The surface that this antibody Fv covers on its target, an anti-anti-sigma regulatory factor from Magnetococcaceae, consists of the N-terminal tail, a neighboring helical face and the loops beside it.

Target sequence: MTFSDSGEIVVTQNDSETVIRVRGRFNVQQLFEVNNIRPSDQPNHSYIIDLTETEFLDSSGMGIILRLREQVSGTKENMVIRNARPGIRRLLETVQFDKLFTVL

Starting design: VH: QVQLQQSGAELVRPGTSVKISCKASGYNLADHKMGWVKQRPGHGLEWIGDIVAALGLINYNEKFKGKATLTADTSSSTAYMQLSSLTSEDSAVYFCATRDKKRAYWGQGTTLTVSS VL: DIQMTQSSSSFSVSLGDRTTITCKASEDVKKFVAWFQQKPGNAPRLLISGASKLKTGVPSRFSGSGSGKDYTLSITSLQTEDVATYYCQQDFEDSTTFGGGTKLEIK

Predicted complex (target, then binder):
């Protein structure tokens, strides 16, 4: 159970990419907003999960990232996770997200 | 308005199992986490575990692994907790609880009495 | 396995007094701390989240503070309706732990 406040989520999209930014806590509270991201019909579209301002990522947040990949029929090549802080990056590598996402 | 309605009080024998329900109204269970909490006098509040049905995620307090089983039925908007191999130590009030971005919501509690 | 310790299980206070309740975490919980009020026969009520964010509908005489391992709930002018048991809670990462509770009684 989490009583922690949620982080903020901002989604921006243009013809070539969709950028998902989460500030603070990336947890179950972002599930609704991520579920509403529409897949692009553009060829070579990239989905970028920008963790620059993400301070905390729990198992629900990781589950949401996986669900997004499924939702947009993503590949390792067009699904990018970037700018994770060292603790979050180690977590992503431990659960082998680097095999499903391009982690930068 | 969000409400969590739990099933009624249970009086059961040691060694049996019980399944407590928590029905959510005004709230989409598929978009949220549902948690479960045990309360005995003198022991305060203990987190049992939580479930995010949409993600297939269940987390248990290590103390309750093997004791509690959490499930959910999103079509009926109902979460369940089954407690197995009951002993007197399982006698308590059990709460379901959740939150959205603004508020926490608690069920009314379910009193379980395990009596020989 | 983060432990949350509330050192006092109960104490008596006078109406109108300032009261503080402390909670110590076994590790740095990065302010992922909530405070709950519970009256007999009722479910807990969330007062404060994020160590210091007062929730809507909670009287301003309640406040929270702290960082690292040390957290405090304060009530600046105790009222009769504040007689209750108070629990701290951490939910750092995927774990959740409650403190043992502190019961406030009227002298």
């Amino acid at each position: 159970m989490t009583f922690s406040d949620s982080g903020e989520i901002v989604v921006t999209q243009n013809d070539s990419e969709t950028v998902i930014r989460v500030r603070g806590r990336f947890n179950v509270q972002q599930l609704f907003e991520v579920n509403n991201i529409r897949p692009s019909d553009q060829p070579n579209h990239s989905y970028i999960i920008d963790l620059t301002e993400t301070e905390f990522l729990d198992s629900s947040g990781m589950g949401i990232i996986l669900r997004l990949r499924e939702q947009v029929s993503g590949t390792k090549e067009n699904m990018v996770i970037r700018n994770a802080r060292p603790g979050i990056r180690r977590l992503l590598e431990t659960v082998q997200f680097d095999k499903l996402f391009t982690v930068l | 308005q969000v409400q969590l309605q739990q099933s009624g009080a249970e009086l059961v024998r040691p060694g049996t199992s019980v399944k407590i329900s928590c029905k959510a109204s005004g709230y989409n269970l598929a978009d949220h986490k549902m948690g479960w909490v045990k309360q005995r006098p003198g022991h305060g509040l203990e987190w049992i575990g939580d479930i995010v049905a949409a993600l297939g995620l269940i987390n248990y307090n290590e103390k309750f692994k093997g004791k509690a089983t959490l499930t959910a039925d999103t079509s009926s908007s109902t979460a369940y907790m089954q407690l197995s191999s009951l002993t007197s130590e399982d006698s308590a009030v059990y709460f379901c609880a959740t939150r959205d971005k603004k508020r926490a919501y608690w069920g009314q509690g379910t009193t379980l009495t395990v009596s020989s | 396995d983060i432990q949350m310790t509330q050192s006092s299980s109960s104490f008596s206070v006078s109406l109108g007094d300032r009261t503080t309740i402390t909670c110590k975490a076994s590790e740095d919980v990065k302010k992922f701390v909530a405070w709950f009020q519970q009256k007999p026969g009722n479910a807990p009520r969330l007062l404060i989240s994020g160590a210091s964010k007062l929730k809507t509908g909670v009287p301003s005489r309640f406040s929270g503070s702290g960082s690292g391992k040390d957290y405090t709930l304060s009530i600046t002018s105790l009222q009769t309706e504040d007689v209750a048991t108070y629990y701290c809670q951490q939910d750092f990462e995927d774990s959740t732990t409650f403190g043992g509770g502190t019961k406030l009684e009227i002298k």

Numbering is sequential along each chain. Binder residues are marked heavy or light, and all others belong to the target. Each round is compared with the template, the best design so far. All structures and binding changes are computational predictions, unconfirmed by measurement.

## Round 1: Proline and glycine

What follows from heavy Leu55→Pro + light Asp91→Gly? The leucine lies against target Leu31, Ser60, Gly63, Ile64 and Arg67, while the aspartate hydrogen-bonds to Thr2, Phe3 and Ser4 and pairs with Arg25.

The variant is predicted to bind far worse, and the template stays. It cannot be placed reliably on the target, so its contacts are unknown. Disturbing both the helical and tail contacts is a plausible cause.

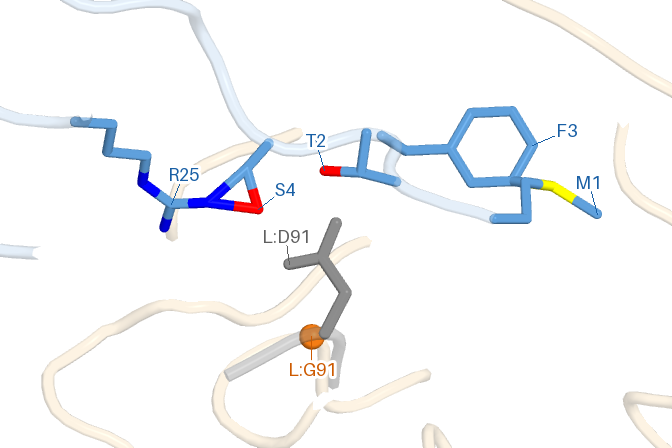
Light Asp91→Gly is laid onto the earlier pose near target Thr2, Phe3, Ser4 and Arg25, with the old side chain gray, the new residue orange and the target blue. The close-ups each come from a single predicted structure, whose polar contacts are dashed; only those that persist from model to model count as bonds in the text.

## Round 2: Beside the tail

How does heavy Arg99→Asn + light Asp91→Glu fare? The arginine touches Thr2 and Phe3 and forms a salt bridge with Asp5; the aspartate links the tail to Arg25.

This is a better predicted binder and becomes the template. Heavy Asn99 touches Phe3 and bonds to the Thr2 backbone, while light Glu91 lies along Thr2 to Ser4. Both residues give up their salt bridges, so fit around the tail may matter more than those charge pairs.

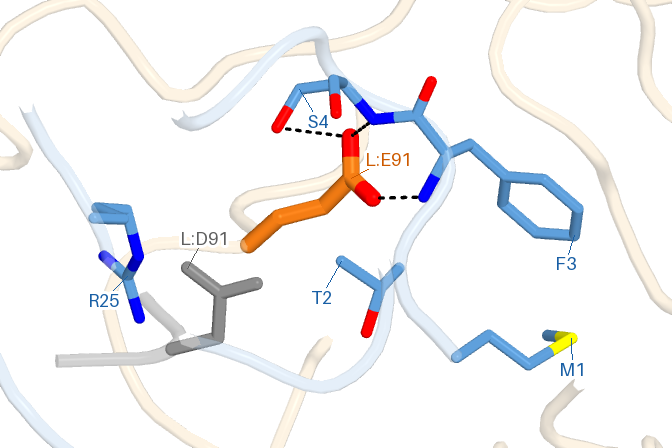
Light Asp91→Glu is shown with target Thr2, Phe3, Ser4 and Arg25.

## Round 3: Two large side chains

What about heavy Lys33→Ala + light Phe92→Glu? The lysine touches Met1 and Val28 and hydrogen-bonds to Thr2. The phenylalanine bonds to Arg25 through its backbone.

The pair is predicted to bind better and is carried forward. Heavy Ala33 keeps only the Val28 contact, and light Glu92 just grazes Arg25. These contacts do not explain the gain, though alanine may leave the tail more room.

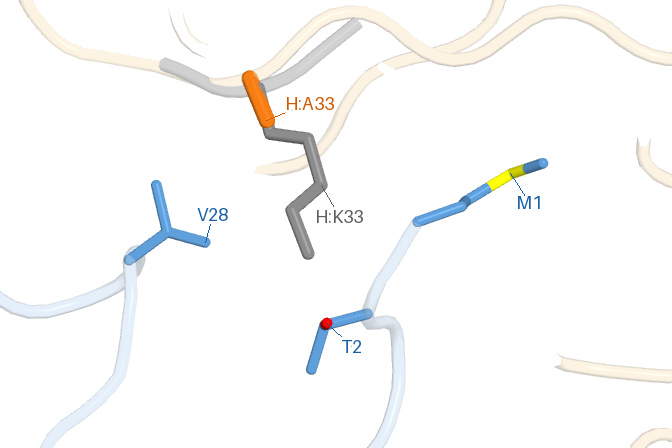
Heavy Lys33→Ala is shown with target Met1, Thr2 and Val28.

## Round 4: Facing Arg67 and Glu33

Does heavy Ala54→Asn + heavy Lys101→Arg change the picture? The alanine's backbone bonds to Arg67. The lysine touches Gln29, bonds to Gln30 and pairs with Glu33.

The result is a far poorer predicted binder, leaving the template in place. Heavy Asn54 bonds to Arg67, and heavy Arg101 keeps the salt bridge but loses both glutamines. Heavy Ala30 also loses its bond to Asn35. The larger side chains may shift the loops along the helix.

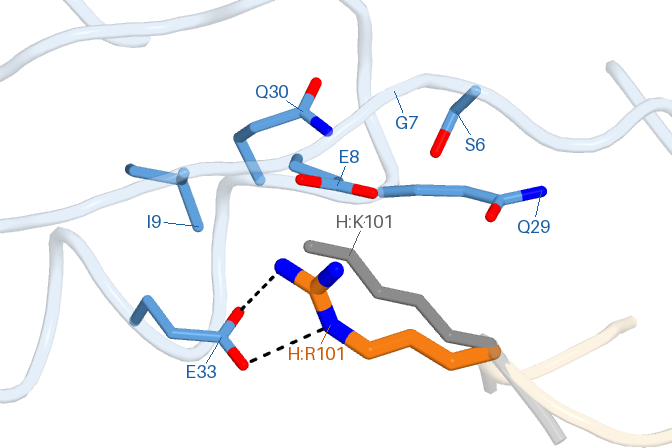
Heavy Lys101→Arg is shown with target Ser6, Gln29, Gln30 and Glu33.

## Round 5: Helix and tail

Where does heavy Leu55→Gln + heavy Asn99→Gly lead? The leucine covers Ser60, Gly63, Ile64 and Arg67, and the asparagine meets Thr2 and Phe3.

This design is predicted to bind far worse and is dropped. Heavy Gln55 bonds to Ser60 but leaves the rest of that patch, and heavy Gly99 scarcely reaches Phe3. Lost nonpolar contact at either site could be responsible.

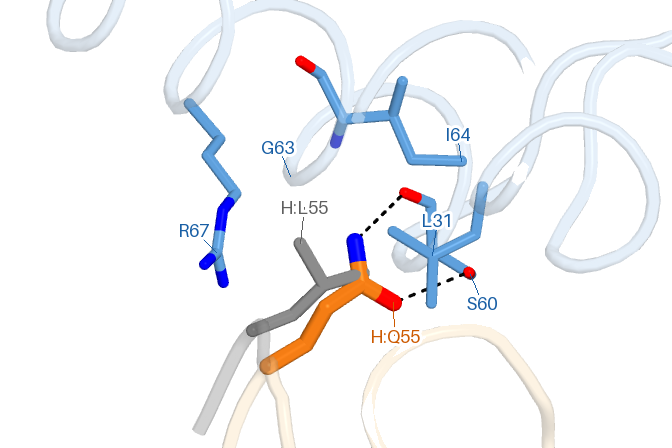
Heavy Leu55→Gln is shown with target Ser60, Gly63, Ile64 and Arg67.

## Round 6: Two alanines

How does the interface respond to heavy Ala33→Val + heavy Ala54→Ser? The first alanine touches Val28, and the second bonds to Arg67 through its backbone.

The variant is a poorer predicted binder, so both alanines stay. Each new residue keeps its predecessor's contact, leaving no clear explanation, although valine's branched side chain might crowd this spot.

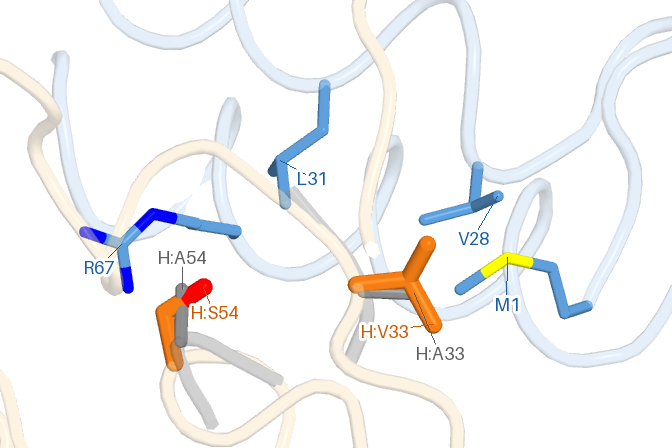
Heavy Ala33→Val + heavy Ala54→Ser is shown with target Met1, Val28, Leu31 and Arg67.

## Round 7: Near Asn35 and Asp58

What comes of heavy Ala30→Pro + light Asp94→Asn? The alanine's backbone bonds to Asn35, and the aspartate sits near Asp58, another negative charge.

The combination is predicted to bind worse and is set aside. Light Asn94 removes the like-charge pairing but hardly meets the target, and heavy Pro30 loses the Asn35 bond. Any electrostatic relief seems too small to offset the cost.

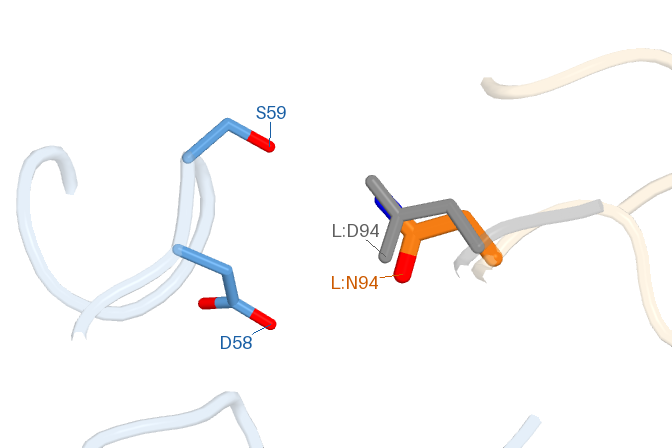
Light Asp94→Asn is shown with target Asp58 and Ser59.

## Round 8: The light chain at the tail

What happens with light Ala34→Met + light Glu91→Asp? The alanine has no stable target contact, while the glutamate runs along Thr2, Phe3 and Ser4.

This design is a better predicted binder and takes over as the template. Light Met34 reaches Phe3, Ser4 and Asp5, and light Asp91 regains the Arg25 salt bridge. Heavy Asp50 now bonds to the Thr2 backbone. Methionine probably fills empty space beside the tail, though the two substitutions cannot be credited separately.

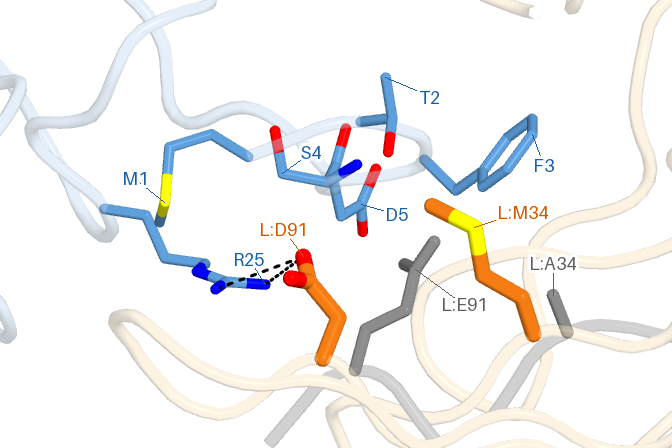
Light Ala34→Met + light Glu91→Asp is shown with target Met1 to Asp5 and Arg25.

## Round 9: Larger hydrophobic residues

What does heavy Val52→Leu + heavy Leu57→Phe do? The valine rests against Val28 and the leucine against Ser60.

The bulkier design is predicted to bind worse and is not kept. Both new residues reach Met1, but heavy Ala33 loses Val28, and heavy Leu55 loses Ser60 and Ile64. The added bulk may push neighbors off the target.

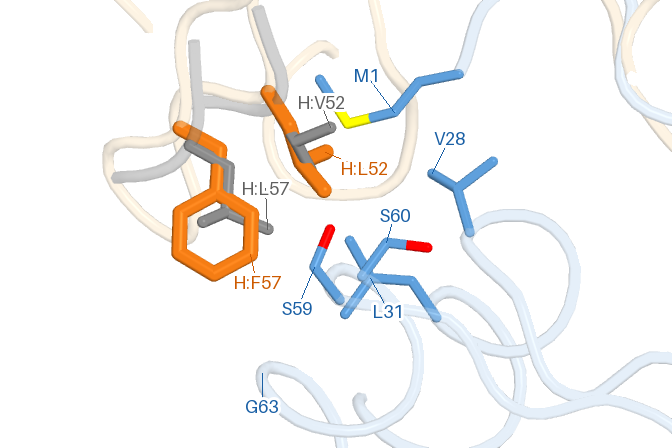
Heavy Val52→Leu + heavy Leu57→Phe is shown with target Met1, Val28, Ser59 and Ser60.

## Round 10: Around two serines

How does heavy Leu57→Asp + light Asp94→Asn compare? The leucine touches Ser60, and in this template the aspartate bonds to Ser59.

It is a poorer predicted binder, and the template holds. Heavy Asp57 bonds to both serines, while light Asn94 has no lasting contact. The new bonds may not repay the cost of stripping water from a charged group.

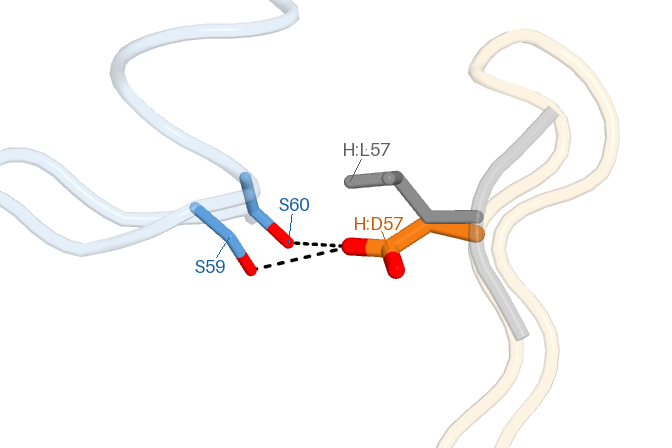
Heavy Leu57→Asp is shown with target Ser59 and Ser60.

## Round 11: Lysine and glycine

What is the effect of heavy Ala33→Lys + heavy Asn99→Gly? The alanine touches Val28. The asparagine touches Phe3 and bonds to Gln29 and the backbone of Phe3 and Ser4.

The variant is predicted to bind far worse and is discarded. Heavy Lys33 still meets Val28, but heavy Gly99 only brushes the target. Both designs with this glycine fall sharply, suggesting that Phe3 needs a side chain here, though neither tests it alone.

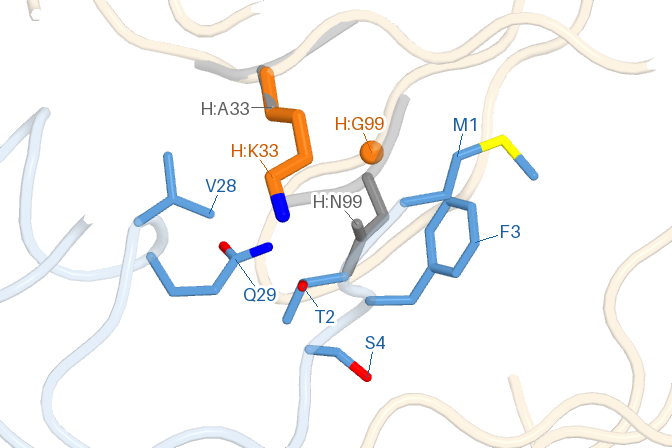
Heavy Ala33→Lys + heavy Asn99→Gly is shown with target Thr2, Phe3, Ser4, Val28 and Gln29.

## Round 12: Within heavy CDR3

What about heavy Asn99→Leu + heavy Lys101→Ser? The asparagine links the tail to Gln29, and the lysine contacts Ser6, Gln29, Gln30 and Glu33.

Predicted binding is about the same, so the template remains. Heavy Leu99 keeps the Phe3 contact without hydrogen bonds, and heavy Ser101 disengages. Covering Phe3 may count for more than these polar contacts.

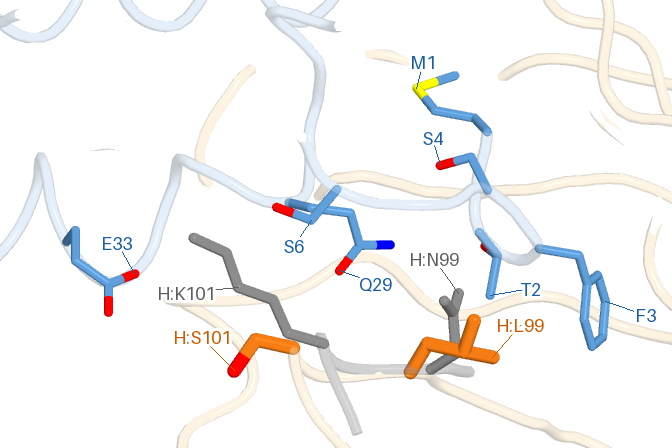
Heavy Asn99→Leu + heavy Lys101→Ser is shown with target Phe3, Ser4, Gln29 and Glu33.

## Round 13: Two histidines

How does heavy Gly35→His + heavy Asn99→His turn out? The glycine is only just in reach of Thr2, and the asparagine engages Phe3, Ser4 and Gln29.

This pair is predicted to bind worse and goes no further. Heavy His99 touches Phe3 and Gln29, heavy His35 makes no lasting contact, and heavy Asp50 loses Met1 and its Thr2 bond. The rings may crowd the tip of the tail.

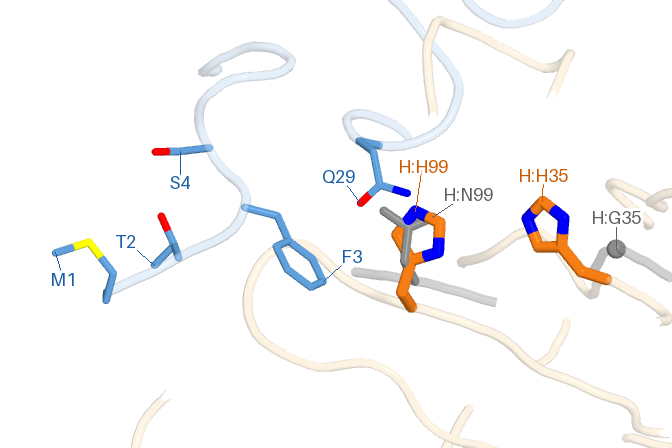
Heavy Gly35→His + heavy Asn99→His is shown with target Met1 to Ser4 and Gln29.

## Round 14: Polar replacements

What follows from heavy Leu57→Asn + light Met34→His? The leucine meets Ser60, and the methionine lies along Phe3, Ser4 and Asp5.

The result is a poorer predicted binder, so the template is unchanged. Heavy Asn57 scarcely meets the serines, and light His34 loses Asp5. Flexible nonpolar side chains may fit these sites more closely.

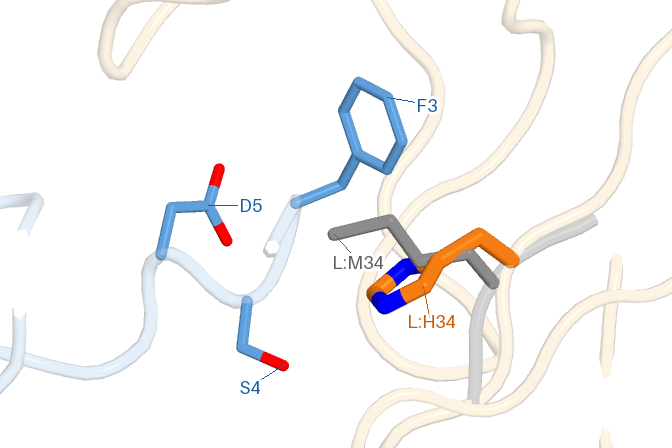
Light Met34→His is shown with target Phe3, Ser4 and Asp5.

## Round 15: Moving a charge

What does heavy Ala30→Asp + light Asp94→Ser bring? The alanine's backbone bonds to Asn35, and the aspartate bonds to Ser59 near Asp58.

The variant is predicted to bind about equally well and is not adopted. Heavy Asp30 keeps the Asn35 bond and pairs with Arg67, while light Ser94 loses Ser59. The changes may cancel, or each may matter little.

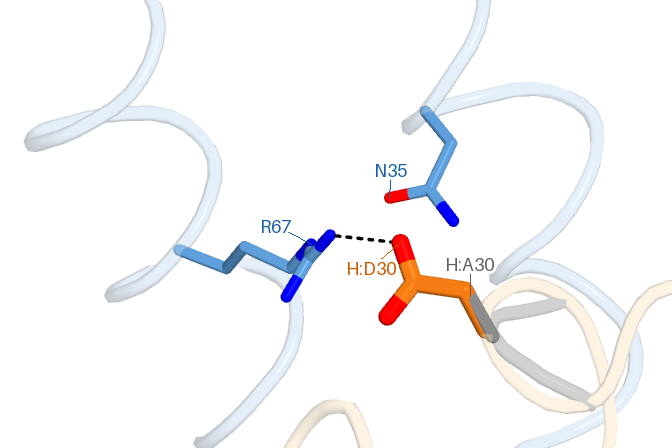
Heavy Ala30→Asp is shown with target Asn35 and Arg67.

## Round 16: Tyrosine and glycine

Where does heavy Asp31→Tyr + heavy Ala54→Gly lead? The aspartate touches Phe32 and bonds to Asn35; the alanine's backbone bonds to Arg67.

This design is predicted to bind worse, and the template stays. Both residues keep those contacts, and heavy Tyr31 adds Leu31. However, heavy Ala30 loses Asn35 and heavy Lys101 loses Gln29 and Gln30, so the ring may displace nearby loops.

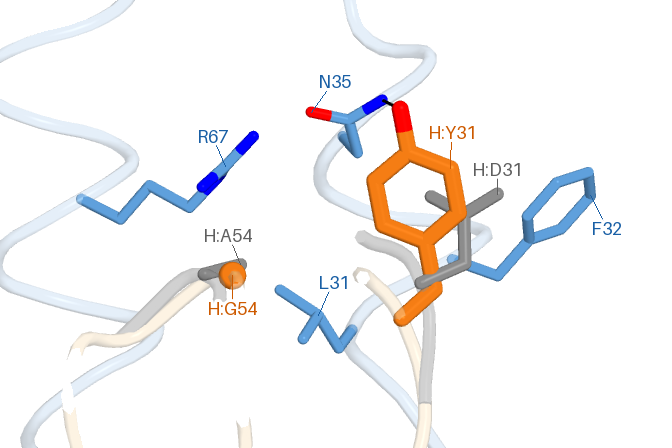
Heavy Asp31→Tyr + heavy Ala54→Gly is shown with target Leu31, Phe32, Asn35 and Arg67.

## Round 17: Aspartate and leucine

How does heavy Ala54→Asp + heavy Asn99→Leu fare? The alanine's backbone holds Arg67, and the asparagine contacts Phe3, Ser4 and Gln29.

Predicted binding is essentially unchanged, and the template is retained. Heavy Asp54 pairs with Arg67 and bonds to Asn35, while heavy Leu99 again covers Phe3. Leucine appears tolerated, and a salt bridge to Arg67 again brings no evident net gain.

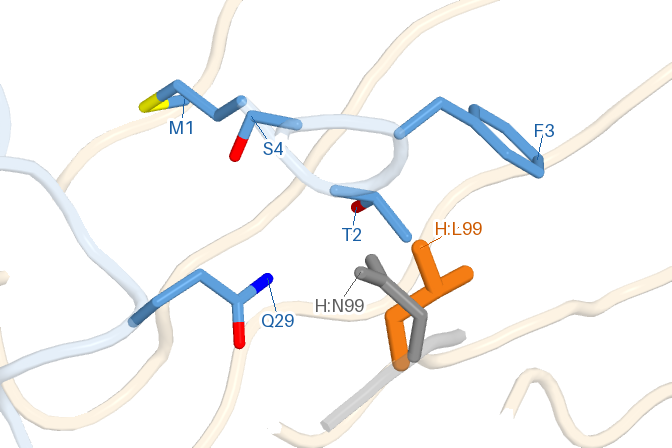
Heavy Asn99→Leu is shown with target Thr2, Phe3, Ser4 and Gln29.

## What this target wants

The best design is the template from round 8, a far better predicted binder than the start, with a confidently modelled interface. It carries heavy Lys33→Ala + heavy Arg99→Asn + light Ala34→Met + light Phe92→Glu.

Final design: VH: QVQLQQSGAELVRPGTSVKISCKASGYNLADHAMGWVKQRPGHGLEWIGDIVAALGLINYNEKFKGKATLTADTSSSTAYMQLSSLTSEDSAVYFCATNDKKRAYWGQGTTLTVSS VL: DIQMTQSSSSFSVSLGDRTTITCKASEDVKKFVMWFQQKPGNAPRLLISGASKLKTGVPSRFSGSGSGKDYTLSITSLQTEDVATYYCQQDEEDSTTFGGGTKLEIK

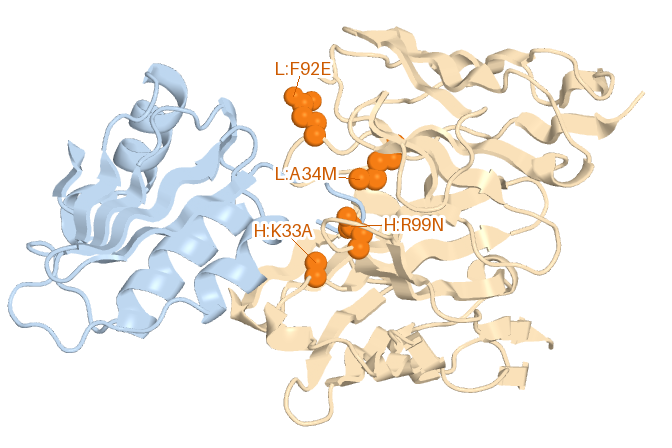
The whole final complex has the target pale blue, the binder pale orange and the side chains that differ from the start as orange spheres.

Substitutions always came in pairs, so individual preferences are inferences. Above all, the predictions favor enclosing the target's tail between the two chains. Phe3 sits among heavy Trp106, light Phe36 and light Phe98, with methionine at light 34 and asparagine or leucine at heavy 99. Acidic residues at heavy 50 and light 91 hold the tail, the latter also pairing with Arg25, and light Lys53 meets Asp5.

On the helical face, the predictions favor alanine at heavy 33 and valine at heavy 52 against Val28, with leucines at heavy 55 and 57 over the Ser60 to Arg67 patch. They disfavor designs with glycine at heavy 99 or light 91, proline at heavy 30 or 55, or polar replacements for those leucines. Added bulk that dislodges neighbors also fares poorly in the predictions, even when it makes new contacts.